Target, a glycosyl transferase family 28 C-terminal domain-containing protein from Pseudomonadota: MIFVAVGTQFPFDRMIEIIDQWAFERGVSDVVAQVGPSNFKSRAIKTYAYIDPLEFASFQRQAALLIGHAGMGTIIGALEMAKPLVIMPRLARFGEHRNDHQLATTQRFSNKPGIYVAKDKAEMFDLLDRRDELTGSGRDVSATATPQLLQALKDFIAKN

Starting minibinder: MTRKEKAILAVAKGVSLYAKEMGIPLTEEVIKEAKEILLALLNGEDFPSNFDLDREDFEAYVQ

The two are predicted to dock like this:
């Protein structure tokens, strides 16, 4: 099962359309996607605008592959579960983000075990065609909070 | 864990990972920005950030 998430606030139809086309052309039926507030009509993938938290966590646990936008929350989730993640950056020229900071995120994480970057349709198709070869992060990689930062955030919220 | 506790943890992990991968020390400025991200996440507000952090991604971890 492949689980795709773009969040609940902004659609990412460029990515969703690429994945749906791939699933249709390859006859793949086990793709579930959270597409947000989108009017996209899928041909092959199962889409949801919103997924309740328990079901969302269940899809993440069931997935053999995660796909998402190049956001840090998406990345930490995949690293915590040691699942392979394909990311595509939101781009400002398509109105997908206010700037191109997600491109920088993909560059920073392109060599990180368990993280795979697809910048366009051709790269996404290539990675998805090889999906059984994609591996999650190893035991040497973790998304752990620095104790100083964690304590600072706890103290901040306790005061407010 | 409560929603607030999940949000604290998600932001702490996300900013820690970002700083590590960018080679950025944990300065007062980084901590200040993490606090702003956390407040925006808890209040359901958009935020300008120097980090490539999306409130929407963290919402999945705090529900």

All structures and binding outcomes here are computed predictions, and none comes from an assay.

Q: Does mutating binder Leu38 to Glu gain or lose predicted affinity compared with the parent, the best design so far?

A: It loses a great deal, and the parent stays. Leu38, in the binder's second helix, rests against target Leu153 and Ile157. With Glu, no reliable bound arrangement emerges, probably because burying a charge against these hydrophobic residues is costly.

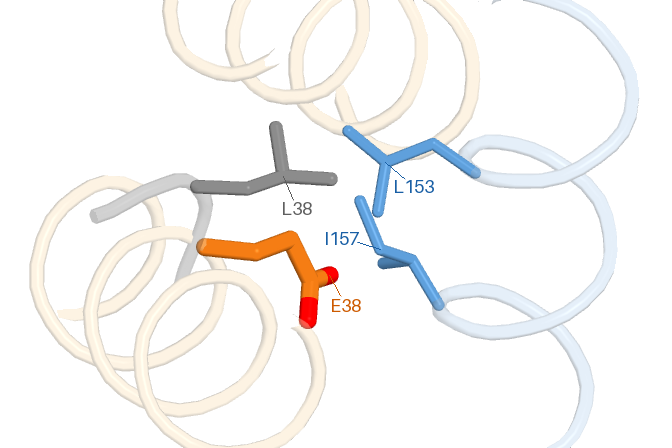
Leu38 to Glu near target Leu153 and Ile157, with the old side chain gray, the new one orange and target residues blue. Throughout, dashed lines are the polar contacts of just the one model drawn; the discussion ignores those that don't recur across predictions.

Q: With Leu9 to Ala and Ala60 to Ser, is the predicted binder stronger or weaker?

A: Weaker, so both are dropped. Leu9 in the first helix grazes target Leu150, and Ala60 in the third grazes target Phe56. Neither replacement holds a contact, and binder Leu17 leaves target Met72. Reduced hydrophobic contact may be responsible, though neither mutation is tested alone.

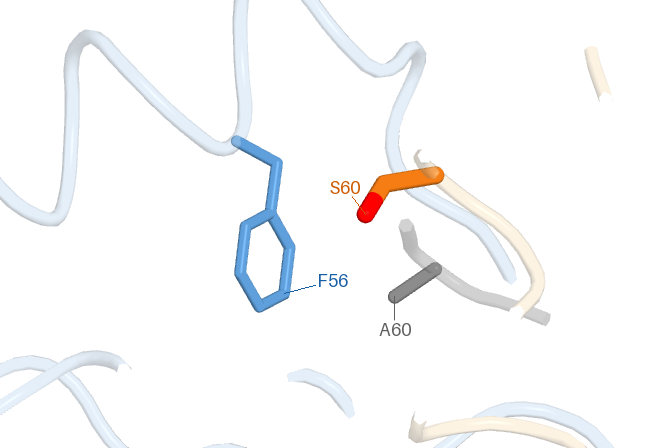
Ala60 to Ser beside target Phe56.

Q: Would Phe47 to Glu with Glu59 to Asn give a better predicted binder?

A: No, a worse one, and the parent is kept. The backbone of Phe47, in the binder's long loop, hydrogen-bonds to target Arg98, which Glu47 only brushes despite its opposite charge. In the third helix, Asn59 gives up a faint contact with target Gln9. The blame cannot be divided between them.

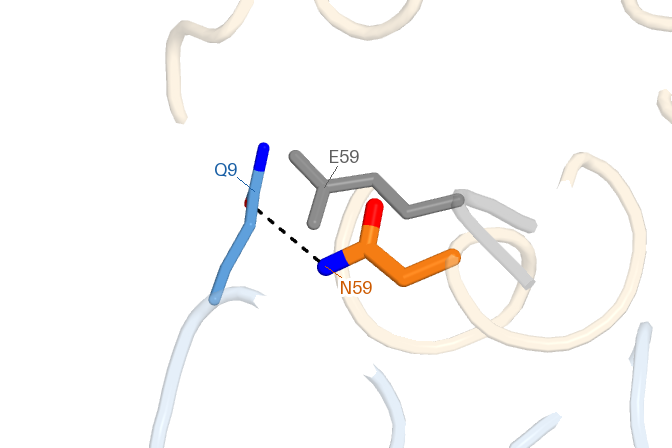
Glu59 to Asn near target Gln9, with the old binder overlaid on the new pose.

Q: After Glu21 to Asp and Phe47 to Arg, how well is the design expected to bind?

A: About as well as the parent, which stays. In the first helix, the shorter Asp21 loses the salt bridge to target Lys112 and most of the contact with target Phe109. Arg47 loses the backbone bond to target Arg98, but binder Asp46 forms a salt bridge there, perhaps compensating.

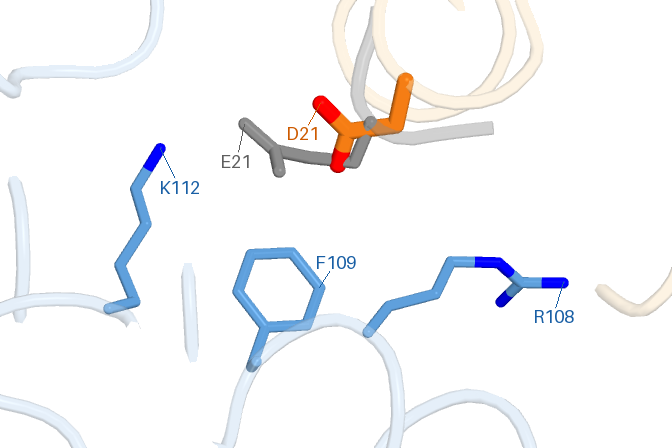
Glu21 to Asp near target Arg108, Phe109 and Lys112.

Q: Do Ala19 to Leu and Glu56 to Gly improve predicted recognition of the target?

A: No, it is essentially unaffected, and neither is kept. Position 19, in the first helix, has no lasting target contact with either side chain. Glu56, in the third, lies against target Gly7 and Thr8, which Gly only skims. That contact appears dispensable.

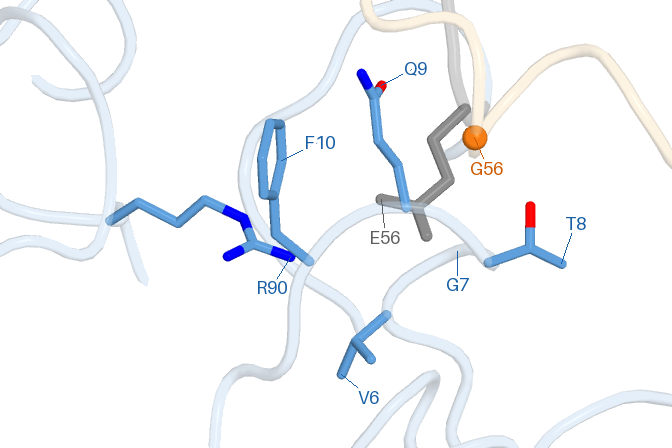
Glu56 to Gly beside the target stretch from Val6 to Phe10.

Q: Does a variant with Glu21 to Asn and Asp57 to Gly gain or lose predicted affinity?

A: Neither; affinity is about conserved, and the parent stays. Asn21 keeps target Phe109 but loses the salt bridge. Gly57, in the third helix, cannot make Asp's hydrogen bonds to target His69 and Thr74. Binder Asp54 gains a bond to the backbone of target Gly73, possibly offsetting this.

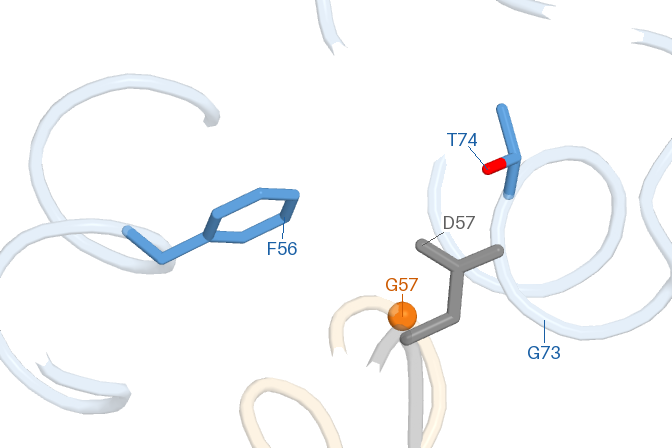
Asp57 to Gly near target Gly73 and Thr74, with the old binder overlaid on the new pose.

Q: Would Lys13 to Arg with Asp52 to Ala be predicted stronger or weaker?

A: Weaker, so both are discarded. Arg13, in the first helix, preserves the salt bridge to target Glu80. Asp52, in the long loop, engages target His101, Gln102 and Thr105, while Ala holds only Thr105. Binder Leu17 also leaves target Met72 and Phe109. Losing the polar side chain at 52 is a plausible but unisolated cause.

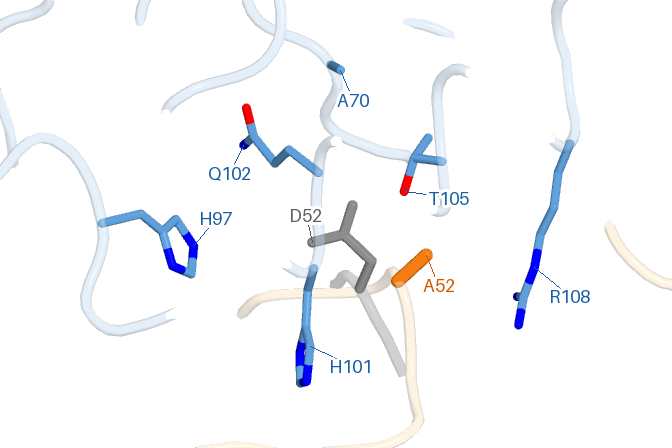
Asp52 to Ala near target His101, Gln102 and Thr105.

Q: Would Ala10 to Tyr with Pro48 to Tyr make a better predicted binder?

A: Yes, a far better one, which becomes the parent. The contacts explain little. In the first helix, Ala10 grazes target Ile76, and Tyr10 adds only light touches on target Met72 and Gly73. In the long loop, Tyr48 loses proline's faint contact with target Arg98. The gain might come from altered binder packing or loop shape, and belongs to the pair.

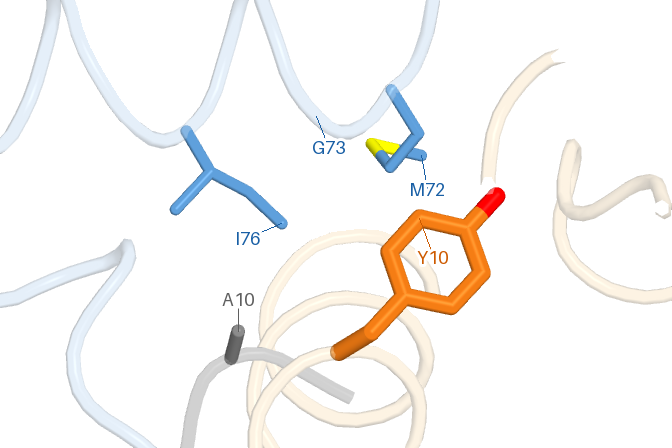
Ala10 to Tyr near target Met72, Gly73 and Ile76.

Q: After Lys4 to Tyr and Leu26 to His, how is binding expected to compare?

A: It should be much the same, so neither carries forward. Tyr4, early in the first helix, loses Lys's contact with target Ile157. In the loop after that helix, His26 keeps Leu's contact with target Thr146, adds a hydrogen bond to it and reaches target Leu149. Binder Ser16 meanwhile loses a bond to Thr146, suggesting an even trade.

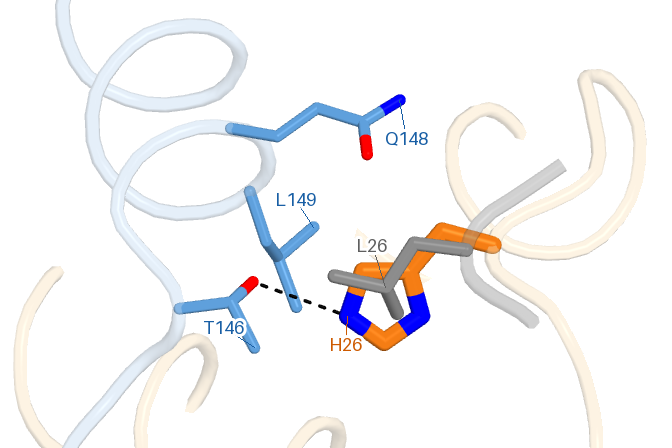
Leu26 to His near target Thr146, Gln148 and Leu149.

Q: Does Lys35 to Gln improve modelled recognition?

A: No, it is about unchanged, and the parent stays. Both side chains lie against target Phe156 from the second helix. Gln also reaches target Leu153 and bonds to the backbone of target Ala152, while binder Ile8 leaves target Ile157. The positive charge seems unnecessary here.

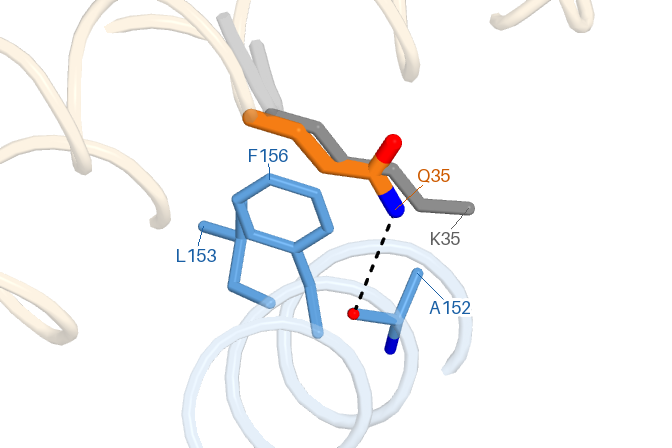
Lys35 to Gln near target Ala152, Leu153 and Phe156.

Q: Does Asp52 to Gln gain or lose predicted affinity?

A: Neither to any real degree, so Asp stays. In this parent, Asp52 forms a salt bridge with target Arg108. Gln exchanges it for hydrogen bonds to target His101 and Thr105. Considered alongside the Ala variant, this suggests that hydrogen-bonding ability matters more than charge.

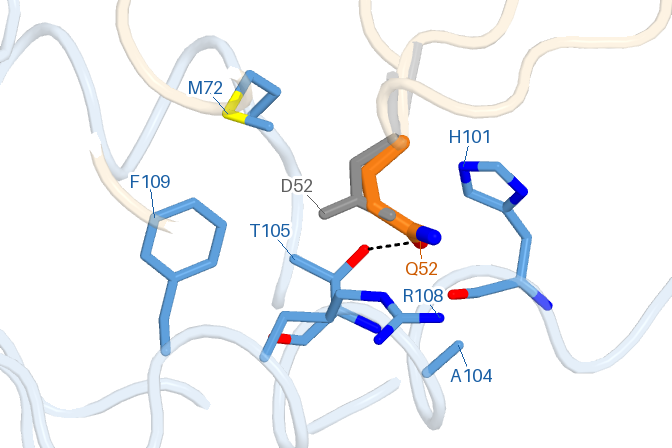
Asp52 to Gln near target Met72, His101, Thr105 and Arg108.

Q: With Asp54 to His, is the predicted binder stronger or weaker?

A: Weaker, and Asp is retained. At the end of the long loop, Asp54 only brushes target His97, whereas His settles against target His101. New contacts form nearby, but binder Leu17, Glu21 and Met22 lose target Met72, Phe109 and Arg108, respectively. The bulkier ring may improve local contact at the first helix's expense.

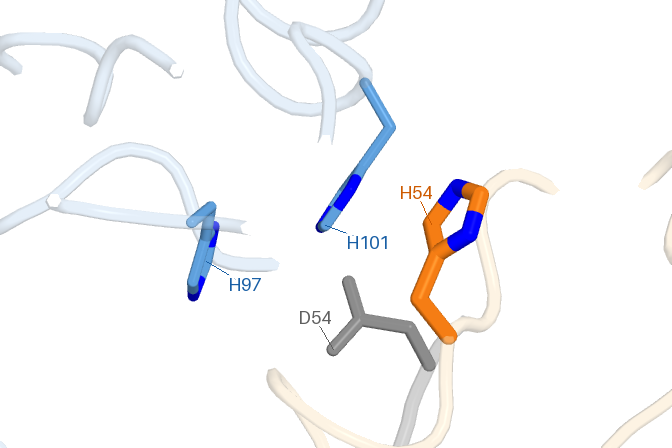
Asp54 to His near target His97 and His101.

Q: Would Glu59 to Lys give a better predicted binder?

A: No, an equivalent one, so the parent stands. Lys makes fuller contact with target Gln9, and binder Gln63 gains a hydrogen bond to target Thr8. Tolerance of a charge reversal suggests that this position is peripheral.

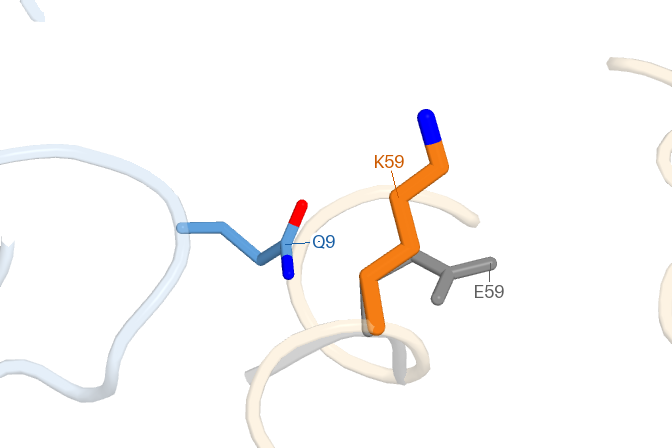
Glu59 to Lys beside target Gln9.

Q: After Tyr18 to Gln, how well is the design expected to bind?

A: Probably better, and it becomes the parent. Tyr18, in the first helix, leans on target Arg108. Gln hydrogen-bonds to that arginine and fits against target Met72 and Phe109, while the backbone of binder Asn50 also bonds to Arg108. A slimmer, flexible amide seems to suit this partly hydrophobic, partly charged patch.

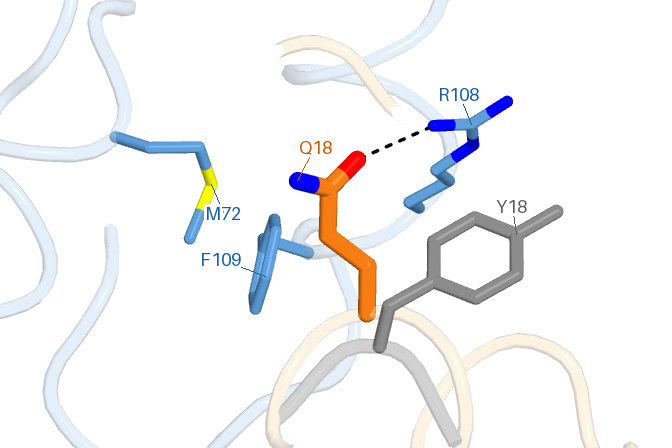
Tyr18 to Gln among target Met72, Arg108 and Phe109.

Q: Do Lys35 to Gln and Asp57 to Glu improve predicted recognition?

A: No, it worsens sharply, and both are dropped. Gln35 keeps target Phe156 and adds target Leu153. Asp57 bonds to the backbone of target Met72 and Gly73; the longer Glu bonds to target His69, Gly73 and Thr74 instead. Binder Glu56 loses its salt bridge to target Arg98. Since Gln35 alone was neutral in an earlier parent, Glu57 is the likelier cause, perhaps by displacing the third helix.

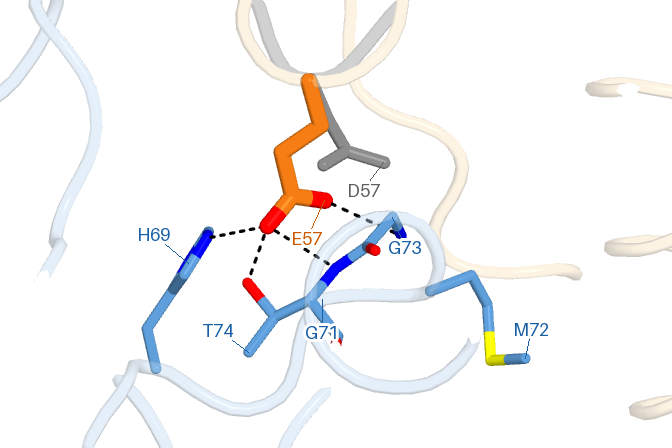
Asp57 to Glu near target His69 and Gly71 through Thr74, with the old binder overlaid on the new pose.

Q: Does a variant with Phe51 to Tyr and Glu56 to Gln gain or lose predicted affinity?

A: It gains, and both are kept. The binder shifts on the target. In the long loop, Phe51 only grazes target Arg108, whereas Tyr51 makes a backbone-to-backbone hydrogen bond with target Met72. Glu56 contacts target Gln9, Phe10 and Arg98; Gln56 moves to target Gln34, Tyr50, Ile51 and Phe56, bonding to Ile51's backbone. A neutral amide may suit these largely hydrophobic surroundings, but neither mutation is isolated. Binder Gln18 loses its bond to Arg108.

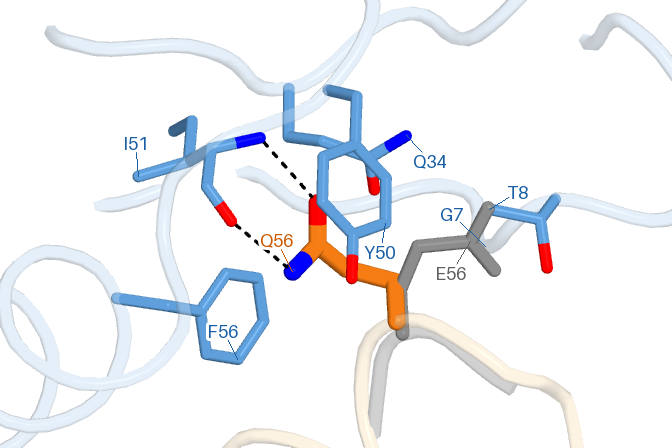
Glu56 to Gln near target Gln34, Tyr50, Ile51 and Phe56, with the old binder overlaid on the new pose.

The best design overall carries Ala10 to Tyr, Tyr18 to Gln, Pro48 to Tyr, Phe51 to Tyr and Glu56 to Gln. It is predicted to bind far better than the start, with a confidently modelled interface.

Final sequence: MTRKEKAILYVAKGVSLQAKEMGIPLTEEVIKEAKEILLALLNGEDFYSNYDLDRQDFEAYVQ

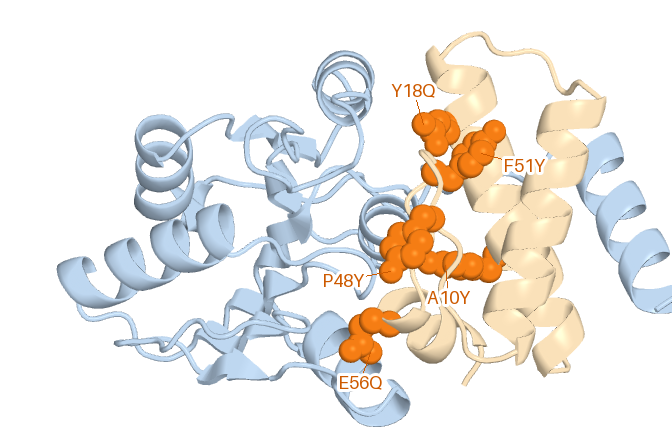
The final complex, with the target pale blue, the binder pale orange and side chains that differ from the start as orange spheres.

The predictions favor hydrophobic side chains against the target helix bearing Leu149, Leu150, Leu153, Phe156 and Ile157, supplied by binder Ile8, Val11, Ala12, Val15, Leu26, Leu38 and Leu39. They also favor keeping binder Leu17 against target Met72 and Phe109, with Gln at 18. Binder Lys13 pairs with target Glu80, and binder Ser16 bonds to target Thr146, though those contacts are not tested alone.

In the binder's long loop and third helix, the predictions favor a hydrogen-bonding side chain at 52, near target His101, and Tyr51 together with Gln56. Tyr10 and Tyr48 likewise earn their place as a pair. Binder positions 21, 35 and 59 appear tolerant. The mutations to avoid are Glu at 38, His at 54 and probably Glu at 57, since added local contacts can accompany weaker predicted binding when others are lost.